Scientist: The target is a YugN-like family protein from Bacillales, possibly just one domain of it, and the binder is a nanobody.

Target sequence: MKFEQFGIENKEMKFGLLETIMAHHRFVREGQWDYERAMYDMKYEKQSTGEVFYLRIPVYAIQGEIEDRQAVVRMLTPLLGKHYYPHGVEYDEEFPPEIVKDCERRLTALLETLEK

Starting nanobody: QVQLVESGGGLVQAGGSLRLSCAASERISSDYAMGWFRQAPGKEREFVAAIILVFGLTDYADSVKGRFTISRDNNKNTISLQMNSLKPEDTAVYYCAASRYFLTATRPSNYDHWGQGTQVTVSS

Backbone model:
């Protein structure tokens, strides 16, 4: 699922500022290190089924390199995906309505911060 | 384990065109990036083109931009490289690669799966 209507895609800022904002909104930057790209994740585990989902916000460097607080980064469209071990994450799925609602709430709050 | 097989290489005259294909042994997750790299004798493997599957976003090396086009075919297991206006300096072994981490990745170290390569030779 892509969240195209929240106006998050194509926002640009310093990496140091983005790190502070995303941490405040409880996103976690994990995974492989790359000087050109970063991913901010929020994990959902559906207790009734054991299914795992990620709200993901990818970003990439347009000037400088990731980890440099002075790098300039651009945000991509937020994604909701379902994890299938060992295949990977799939985004063209049906998702539990309660998870979709929570993603929308978090993205609304994030957008409010990004627009200040 | 995904396996990648390149095809469509060969000999072509300068100014000509060639279409490379990369077939995957199984469906590649939308979480992947797919790329083309090339290596000339005595040189390091260099980036040519990449596609981020979930977004359909493409990236190209400056030396091929405007001449080469990466695309995903309808069967979802095949990535193609259309190479137009070929030059002798395009002569190399061309490798298909897949990265599980969906990044616009220009570095070979970001790719987990590699094909065996297909030779492209451009004569003057």
């Amino acid at each position: 699922m892509k969240f195209e209507q929240f106006g998050i895609e194509n926002k640009e800022m310093k990496f140091g500022l983005l790190e502070t904002i995303m941490a405040h909104h409880r996103f976690v930057r994990e995974g492989q290190w790359d000087y050109e790209r970063a991913m901010y994740d929020m994990k959902y585990e559906k207790q009734s089924t054991g299914e795992v989902f990620y709200l993901r916000i990818p970003v990439y460097a347009i000037q400088g390199e990731i980890e440099d607080r002075q790098a300039v980064v651009r945000m991509l469209t937020p994604l909701l995906g379902k994890h299938y071990y060992p295949h990977g994450v799939e985004y063209d799925e049906e998702f539990p309505p309660e998870i979709v609602k929570d993603c929308e709430r978090r993205l609304t709050a994030l957008l409010e911060t990004l627009e200040k | 384990q995904v396996q990648l097989v390149e095809s469509g290489g060969g000999l072509v005259q300068a100014g000509g065109s060639l279409r490379l294909s990369c077939a995957a042994s199984e469906r590649i997750s939308s979480d992947y990036a797919m790329g083309w790299f090339r290596q000339a004798p005595g040189k390091e493997r260099e980036f040519v083109a990449a596609i981020i599957l979930v977004f359909g976003l493409t990236d190209y090396a400056d030396s091929v931009k405007g001449r080469f086009t990466i695309s995903r075919d309808n069967n979802k297991n095949t990535i193609s490289l259309q190479m137009n206006s070929l030059k002798p300096e395009d002569t190399a072994v061309y490798y298909c690669a897949a990265s599980r981490y969906f990044l616009t990745a220009t570095r070979p170290s970001n790719y987990d799966h590699w094909g065996q390569g297909t030779q492209v030779t451009v004569s003057s």

Where is the site?

Colleague: On a set of target strands and adjoining loops, where nonpolar Met39, Pro58 and Leu79 accompany charged Arg37, Arg56 and Glu90. Numbering is sequential along each chain. Replaced residues are always the binder's, and their contact partners the target's. All structures are modeled, and every verdict on binding is a computed prediction.

Scientist: The first step puts isoleucine in place of Asp31, threonine in place of Phe55, glutamate in place of Leu103 and tryptophan in place of Ala105. What do the originals touch?

Colleague: Asp31 forms a salt bridge with Arg56, Phe55 lies against Lys2, Pro58, Leu76, Thr77 and Leu79, and the other two contact Arg37. Predicted binding is greatly reduced from the parent, the best design so far. No reliable pose emerges, so blame cannot be assigned.

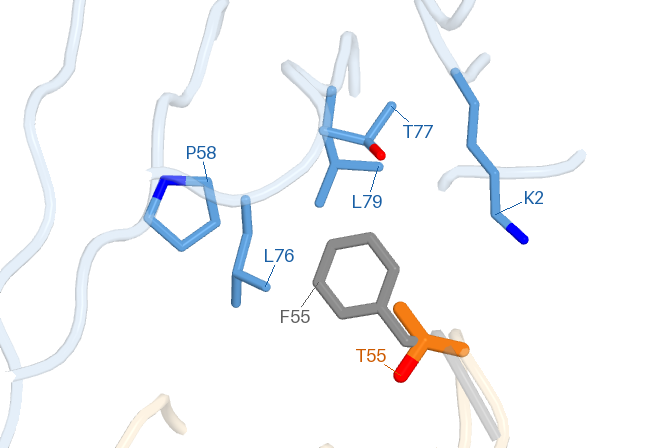
Threonine in place of Phe55, overlaid on the parent's pose near Pro58 and Leu79, with old side chain gray, new orange and target residues blue. Each close-up shows one of several predicted models, with close polar atoms joined by dashes; the discussion ignores those that don't recur across predictions.

Scientist: What about histidine in place of Arg27, serine in place of Arg100, leucine in place of Tyr101 and glutamate in place of Leu103?

Colleague: Arg27 pairs with Glu90, Arg100 has no lasting partner, Tyr101 grazes Gln32, and Leu103's backbone hydrogen-bonds to Arg37. Computed binding goes down sharply, leaving the pose uncertain.

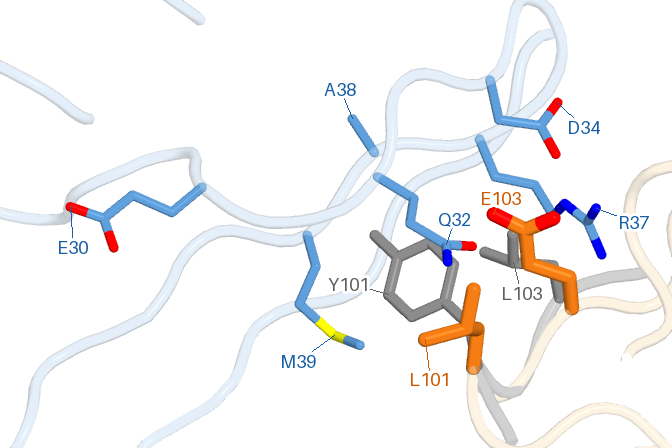
Glutamate at 103 and leucine at 101, overlaid on the parent's pose near Gln32, Asp34 and Arg37.

Scientist: And glutamate in place of Leu103 alone?

Colleague: That replaces the nonpolar side chain resting on Arg37. Predicted binding is again greatly reduced, without a dependable pose. This substitution could thus account for both earlier losses, perhaps because an acid is costly to bury near target Asp34.

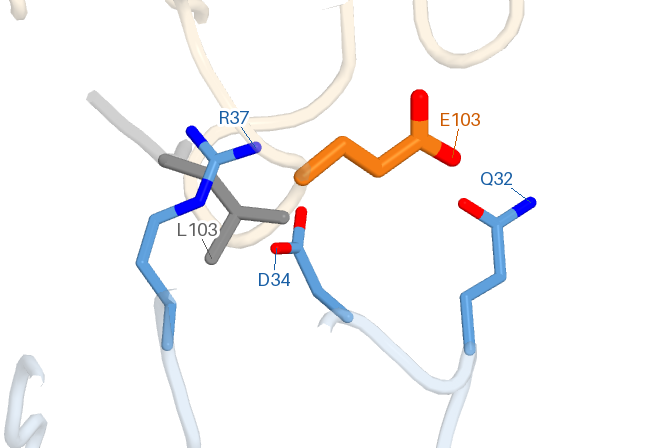
Glutamate at 103, overlaid on the parent's pose near Gln32, Asp34 and Arg37.

Scientist: Next come arginine in place of Ser29, leucine in place of Phe55, histidine in place of Leu103 and valine in place of Thr104.

Colleague: Ser29 touches His87 and hydrogen-bonds to Val89's backbone, Phe55 covers the Leu79 patch, and Leu103 and, faintly, Thr104 meet Arg37. Computed binding goes down, and the pose is too uncertain to say why.

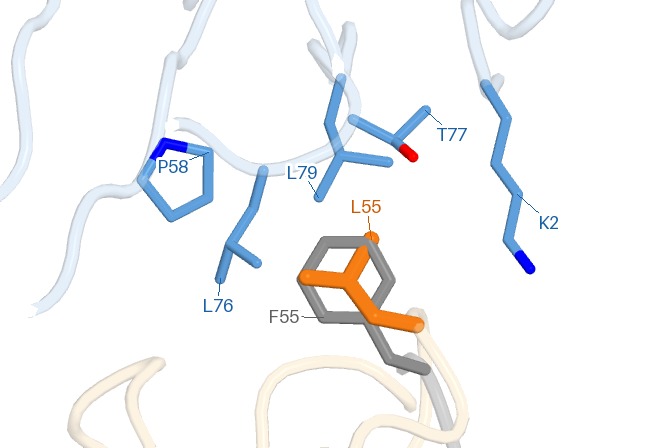
Leucine at 55 near Pro58, Leu76 and Leu79.

Scientist: How about tyrosine in place of Ile28, isoleucine in place of Ser29, valine in place of Phe55 and methionine in place of Arg107?

Colleague: Ile28 brushes His87, Ser29 bonds to Val89, Phe55 covers its patch, and Arg107 leans on Tyr35. Predicted binding is heavily reduced, with no settled pose. Losing the ring at 55 may contribute.

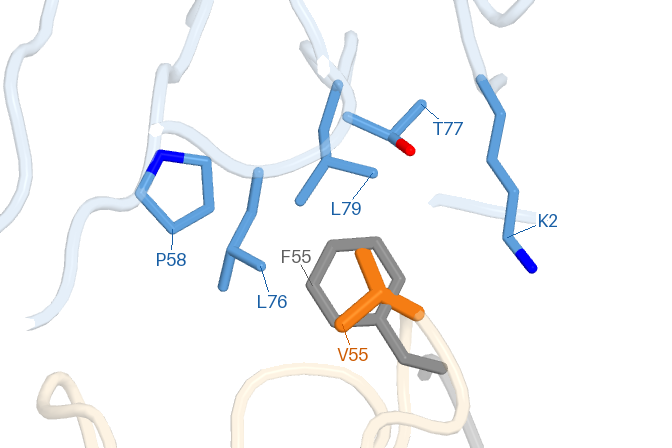
Valine at 55 near Pro58, Leu76 and Leu79.

Scientist: Asparagine in place of Ser29, with tyrosine in place of Phe102?

Colleague: Ser29 sits by His87 and Val89, while Phe102 presses against Met39, Pro58 and Leu79. Computed binding goes down, and the placement is unreliable. A hydroxyl might suit that greasy spot poorly, but the asparagine could equally be responsible.

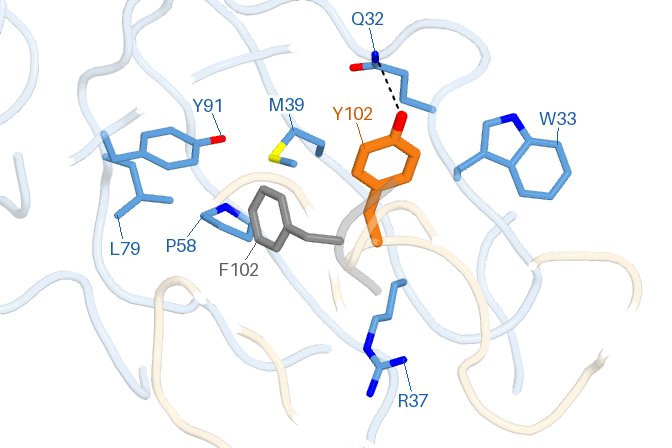
Tyrosine at 102 near Met39, Pro58 and Leu79.

Scientist: What does tyrosine in place of Phe55 do?

Colleague: The phenylalanine spans Lys2, Pro58, Leu76, Thr77 and Leu79. Predicted binding is improved, making this the parent. Tyrosine keeps all those contacts but Lys2 and hydrogen-bonds to Thr77's backbone, which probably anchors the ring.

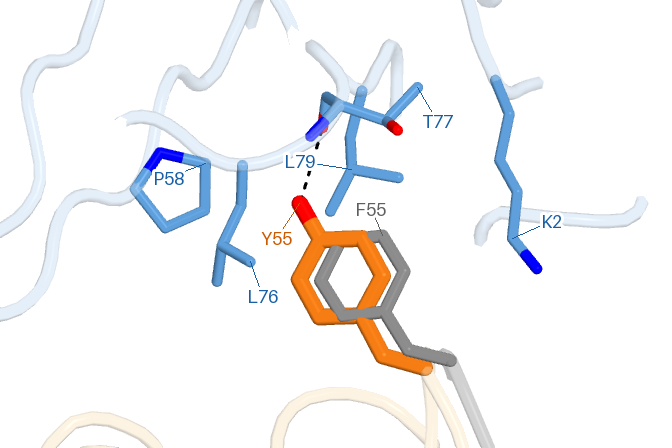
Tyrosine at 55 near Leu76, Thr77 and Leu79.

Scientist: Then phenylalanine in place of Tyr55, with arginine in place of Leu103?

Colleague: Tyr55 bonds to Thr77, and Leu103 now rests on Arg37, Ala38 and Met39. Computed binding goes down. The Thr77 bond disappears and the arginine only skims Asp34 and Arg37, so either loss may matter.

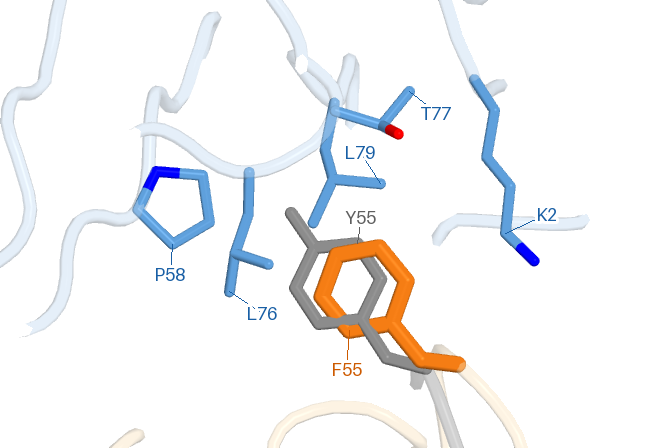
Phenylalanine at 55 near Pro58, Thr77 and Leu79.

Scientist: And valine in place of Phe102?

Colleague: The ring here contacts Met39 and Pro58. Predicted binding is essentially unchanged, and the parent stays. Valine retains both partners and adds Tyr91, suggesting that a smaller nonpolar group can serve.

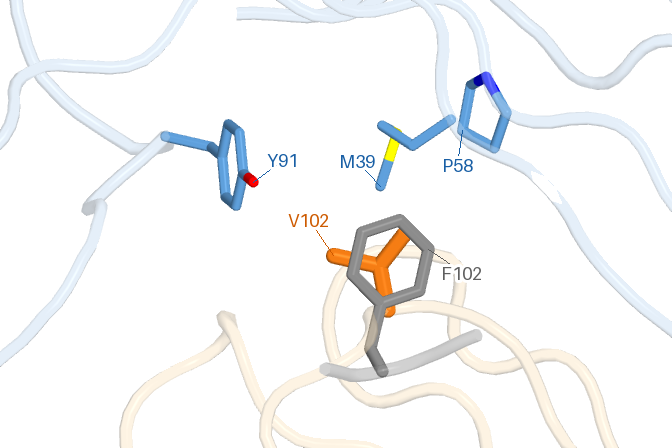
Valine at 102 near Met39, Pro58 and Tyr91.

Scientist: Consider phenylalanine in place of Tyr32, proline in place of Val54, arginine in place of Tyr55 and phenylalanine in place of Leu57.

Colleague: Tyr32 grazes His87, Val54 sits on Leu79 and Tyr91, Tyr55 bonds to Thr77, and Leu57 brushes Leu76. Computed binding goes down steeply, with no trustworthy pose. Proline may distort CDR2, or arginine may suit the nonpolar patch poorly.

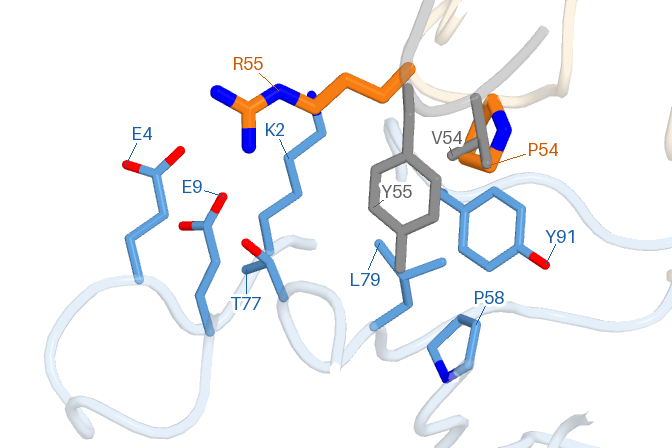
Arginine at 55 and proline at 54, overlaid on the parent's pose near Thr77, Leu79 and Tyr91.

Scientist: What about glycine in place of Ser30, valine in place of Ile52, aspartate in place of Ala105 and lysine in place of Asn110?

Colleague: Ser30 hydrogen-bonds to Glu90 and touches Tyr91, Ile52 contacts Arg37, Ala105 skims Glu36 and Arg37, and Asn110 grazes Asp34. Predicted binding is improved, and all four carry forward. Lys110 forms salt bridges with Asp34 and Glu36, and the binder's framework Lys76 gains one with Asp92. These plausibly outweigh weaker contacts at 30 and 52 and the like charges of Asp105 and Glu36, though no substitution is isolated.

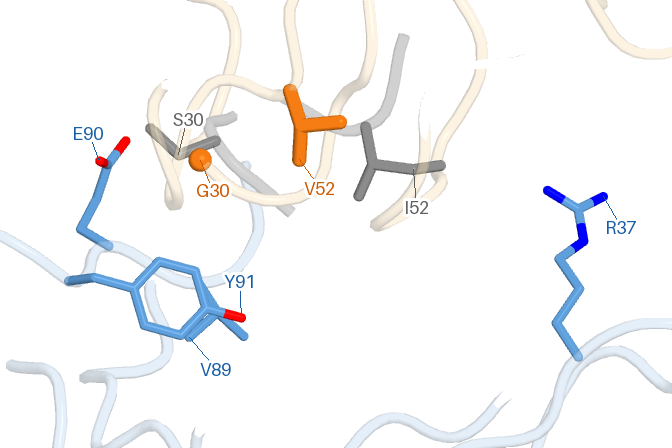
Glycine at 30 and valine at 52 with Arg37, Val89, Glu90 and Tyr91.

Scientist: Now phenylalanine in place of Tyr55 by itself?

Colleague: Tyr55 touches Lys2, Leu76, Thr77 and Leu79, and bonds to Thr77's backbone. Computed binding goes down. Phenylalanine keeps the same packing partners, which points to the hydrogen bond as tyrosine's advantage.

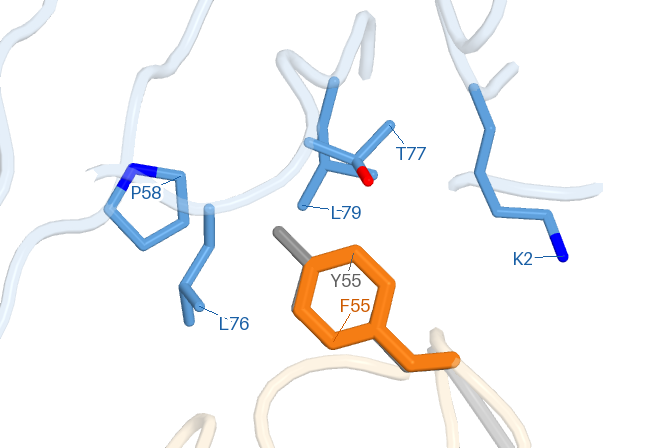
Phenylalanine at 55 near Lys2, Leu76, Thr77 and Leu79.

Scientist: Asparagine in place of Ser29, phenylalanine in place of both Tyr55 and Tyr101, and leucine in place of Lys110?

Colleague: Ser29 contacts His87 and Gly88, Tyr55 bonds to Thr77, Tyr101 lies on Arg37, and Lys110 pairs with Asp34 and Glu36. Predicted binding is greatly reduced, and the pose is unresolved. Removing lysine's charge probably compounds the missing hydroxyl at 55.

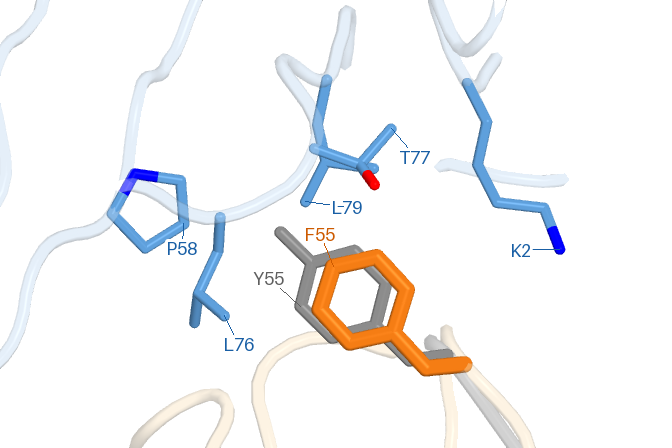
Phenylalanine at 55 near Leu76, Thr77 and Leu79.

Scientist: How about lysine in place of Gly30 and serine in place of Leu103?

Colleague: Gly30 lightly touches Val89, Glu90 and Tyr91, while Leu103 has shifted onto Tyr60 and Leu76. Computed binding goes down sharply, without a credible pose. Lysine may crowd the strand, or serine may leave nonpolar surface uncovered.

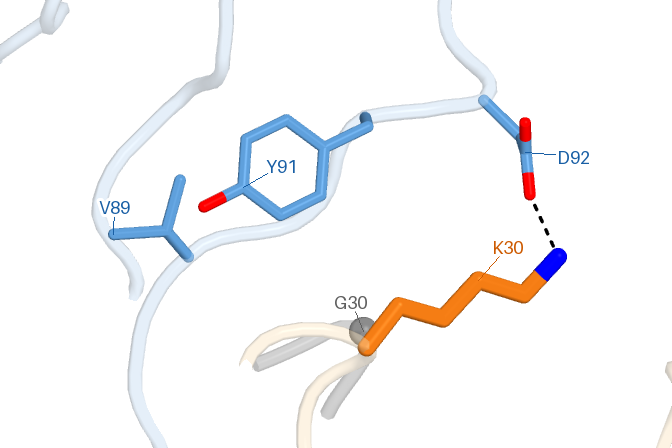
Lysine at 30 near Val89, Tyr91 and Asp92.

Scientist: And leucine in place of Phe102, with tyrosine in place of Leu103?

Colleague: Phe102 reaches Met39, Pro58, Leu79 and Tyr91, and Leu103 meets Tyr60 and Leu76. Predicted binding is reduced. Tyr103 adds packing and hydrogen bonds to the backbone of Ala38 and Val59, but Leu102 keeps only Met39 and Pro58. The salt bridges from Asp31 to Arg56 and Lys110 to Glu36 also vanish, perhaps outweighing the gains.

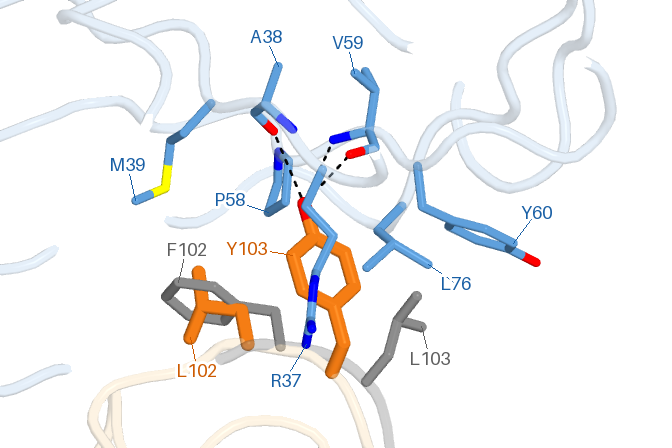
Tyrosine at 103 and leucine at 102 near Met39, Pro58, Val59 and Tyr60.

Scientist: Glutamine in place of Tyr55, with arginine in place of Lys110?

Colleague: Tyr55 packs and bonds at Thr77, and Lys110 bridges Asp34 and Glu36. Computed binding goes down a long way, with no firm pose. Arginine preserves the charge, so the lost ring is the likelier, though unproven, cause.

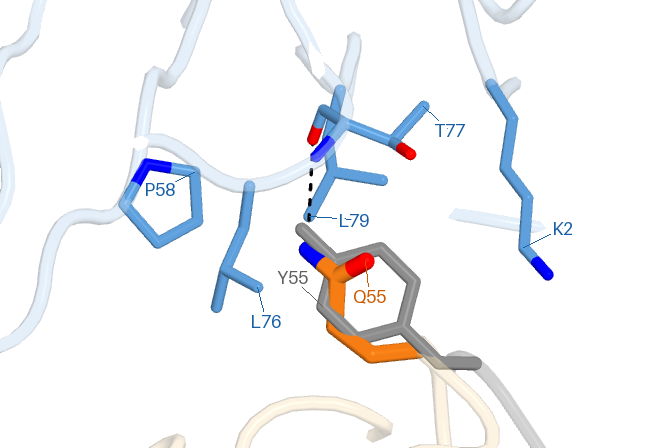
Glutamine at 55 near Leu76, Thr77 and Leu79.

Scientist: What about threonine in place of Leu57 and glycine in place of Tyr101?

Colleague: Leu57 has no consistent partner, and Tyr101 rests on Arg37. Predicted binding is improved, giving a new parent. Thr57 stays clear of the target and Gly101 only grazes Arg37, so contacts don't explain the gain.

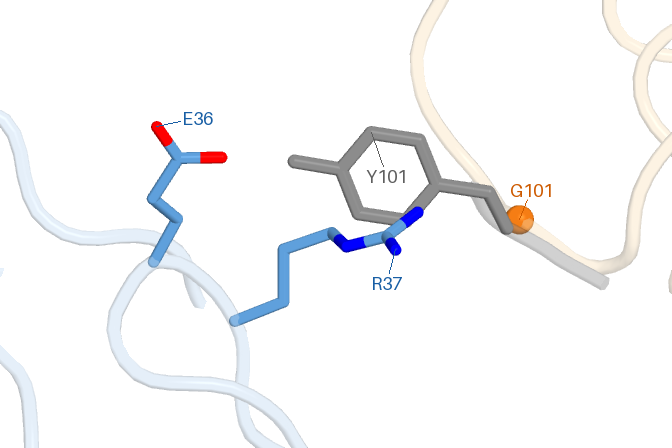
Glycine at 101 near Glu36 and Arg37.

Scientist: And tryptophan in place of Asp31?

Colleague: Asp31 pairs with Arg56 and hydrogen-bonds to Tyr91 and Val89's backbone. Predicted binding is greatly reduced. Tryptophan lies against Met39 and Tyr91 but makes none of those bonds, and the binder's Arg27 and Ser29 lose contacts with His87. Bulk apparently cannot replace that polar network.

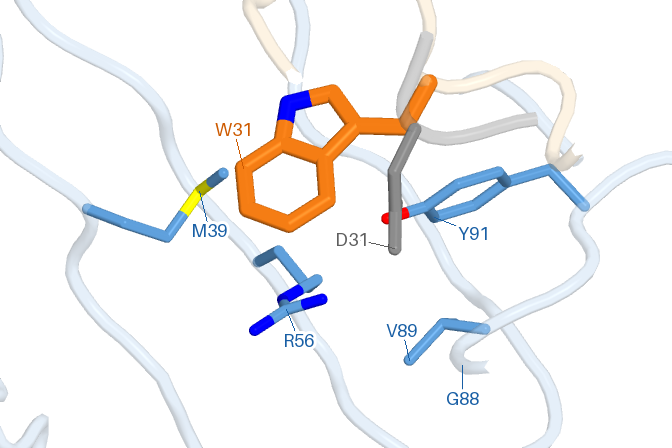
Tryptophan at 31 near Met39, Arg56, Val89 and Tyr91.

Scientist: Which design is best overall?

Colleague: The parent carrying Gly30, Val52, Tyr55, Thr57, Gly101, Asp105 and Lys110. Its modeled interface is confident, and predicted binding is greatly improved over the start.

Final nanobody: QVQLVESGGGLVQAGGSLRLSCAASERISGDYAMGWFRQAPGKEREFVAAIVLVYGTTDYADSVKGRFTISRDNNKNTISLQMNSLKPEDTAVYYCAASRGFLTDTRPSKYDHWGQGTQVTVSS

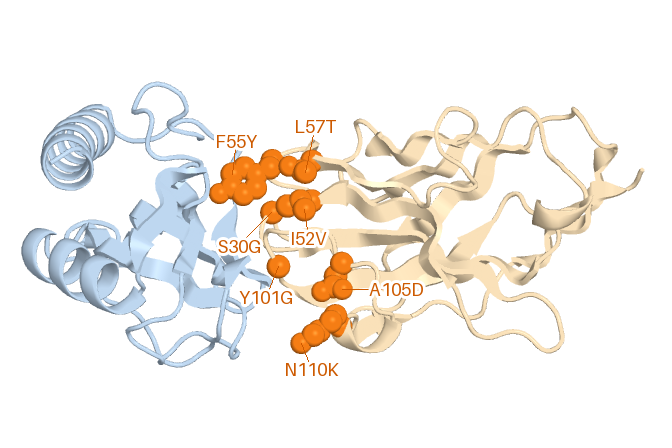
The final complex, target pale blue and binder pale orange, with side chains that differ from the start as orange spheres.

Scientist: So what does this target want from a binder?

Colleague: The predictions most clearly favor aspartate at 31, facing target Arg56 and Tyr91, and tyrosine at 55, covering Leu76 and Leu79 while bonding to Thr77. They also favor a nonpolar side chain at 102 against Met39 and Pro58, and leucine at 103. Less certainly, they favor small residues at 29 and 30 along the target's His87 to Val89 stretch, and lysine at 110 facing Asp34 and Glu36. They argue against an acid at 103, tryptophan at 31, and giving up tyrosine's ring or hydroxyl at 55.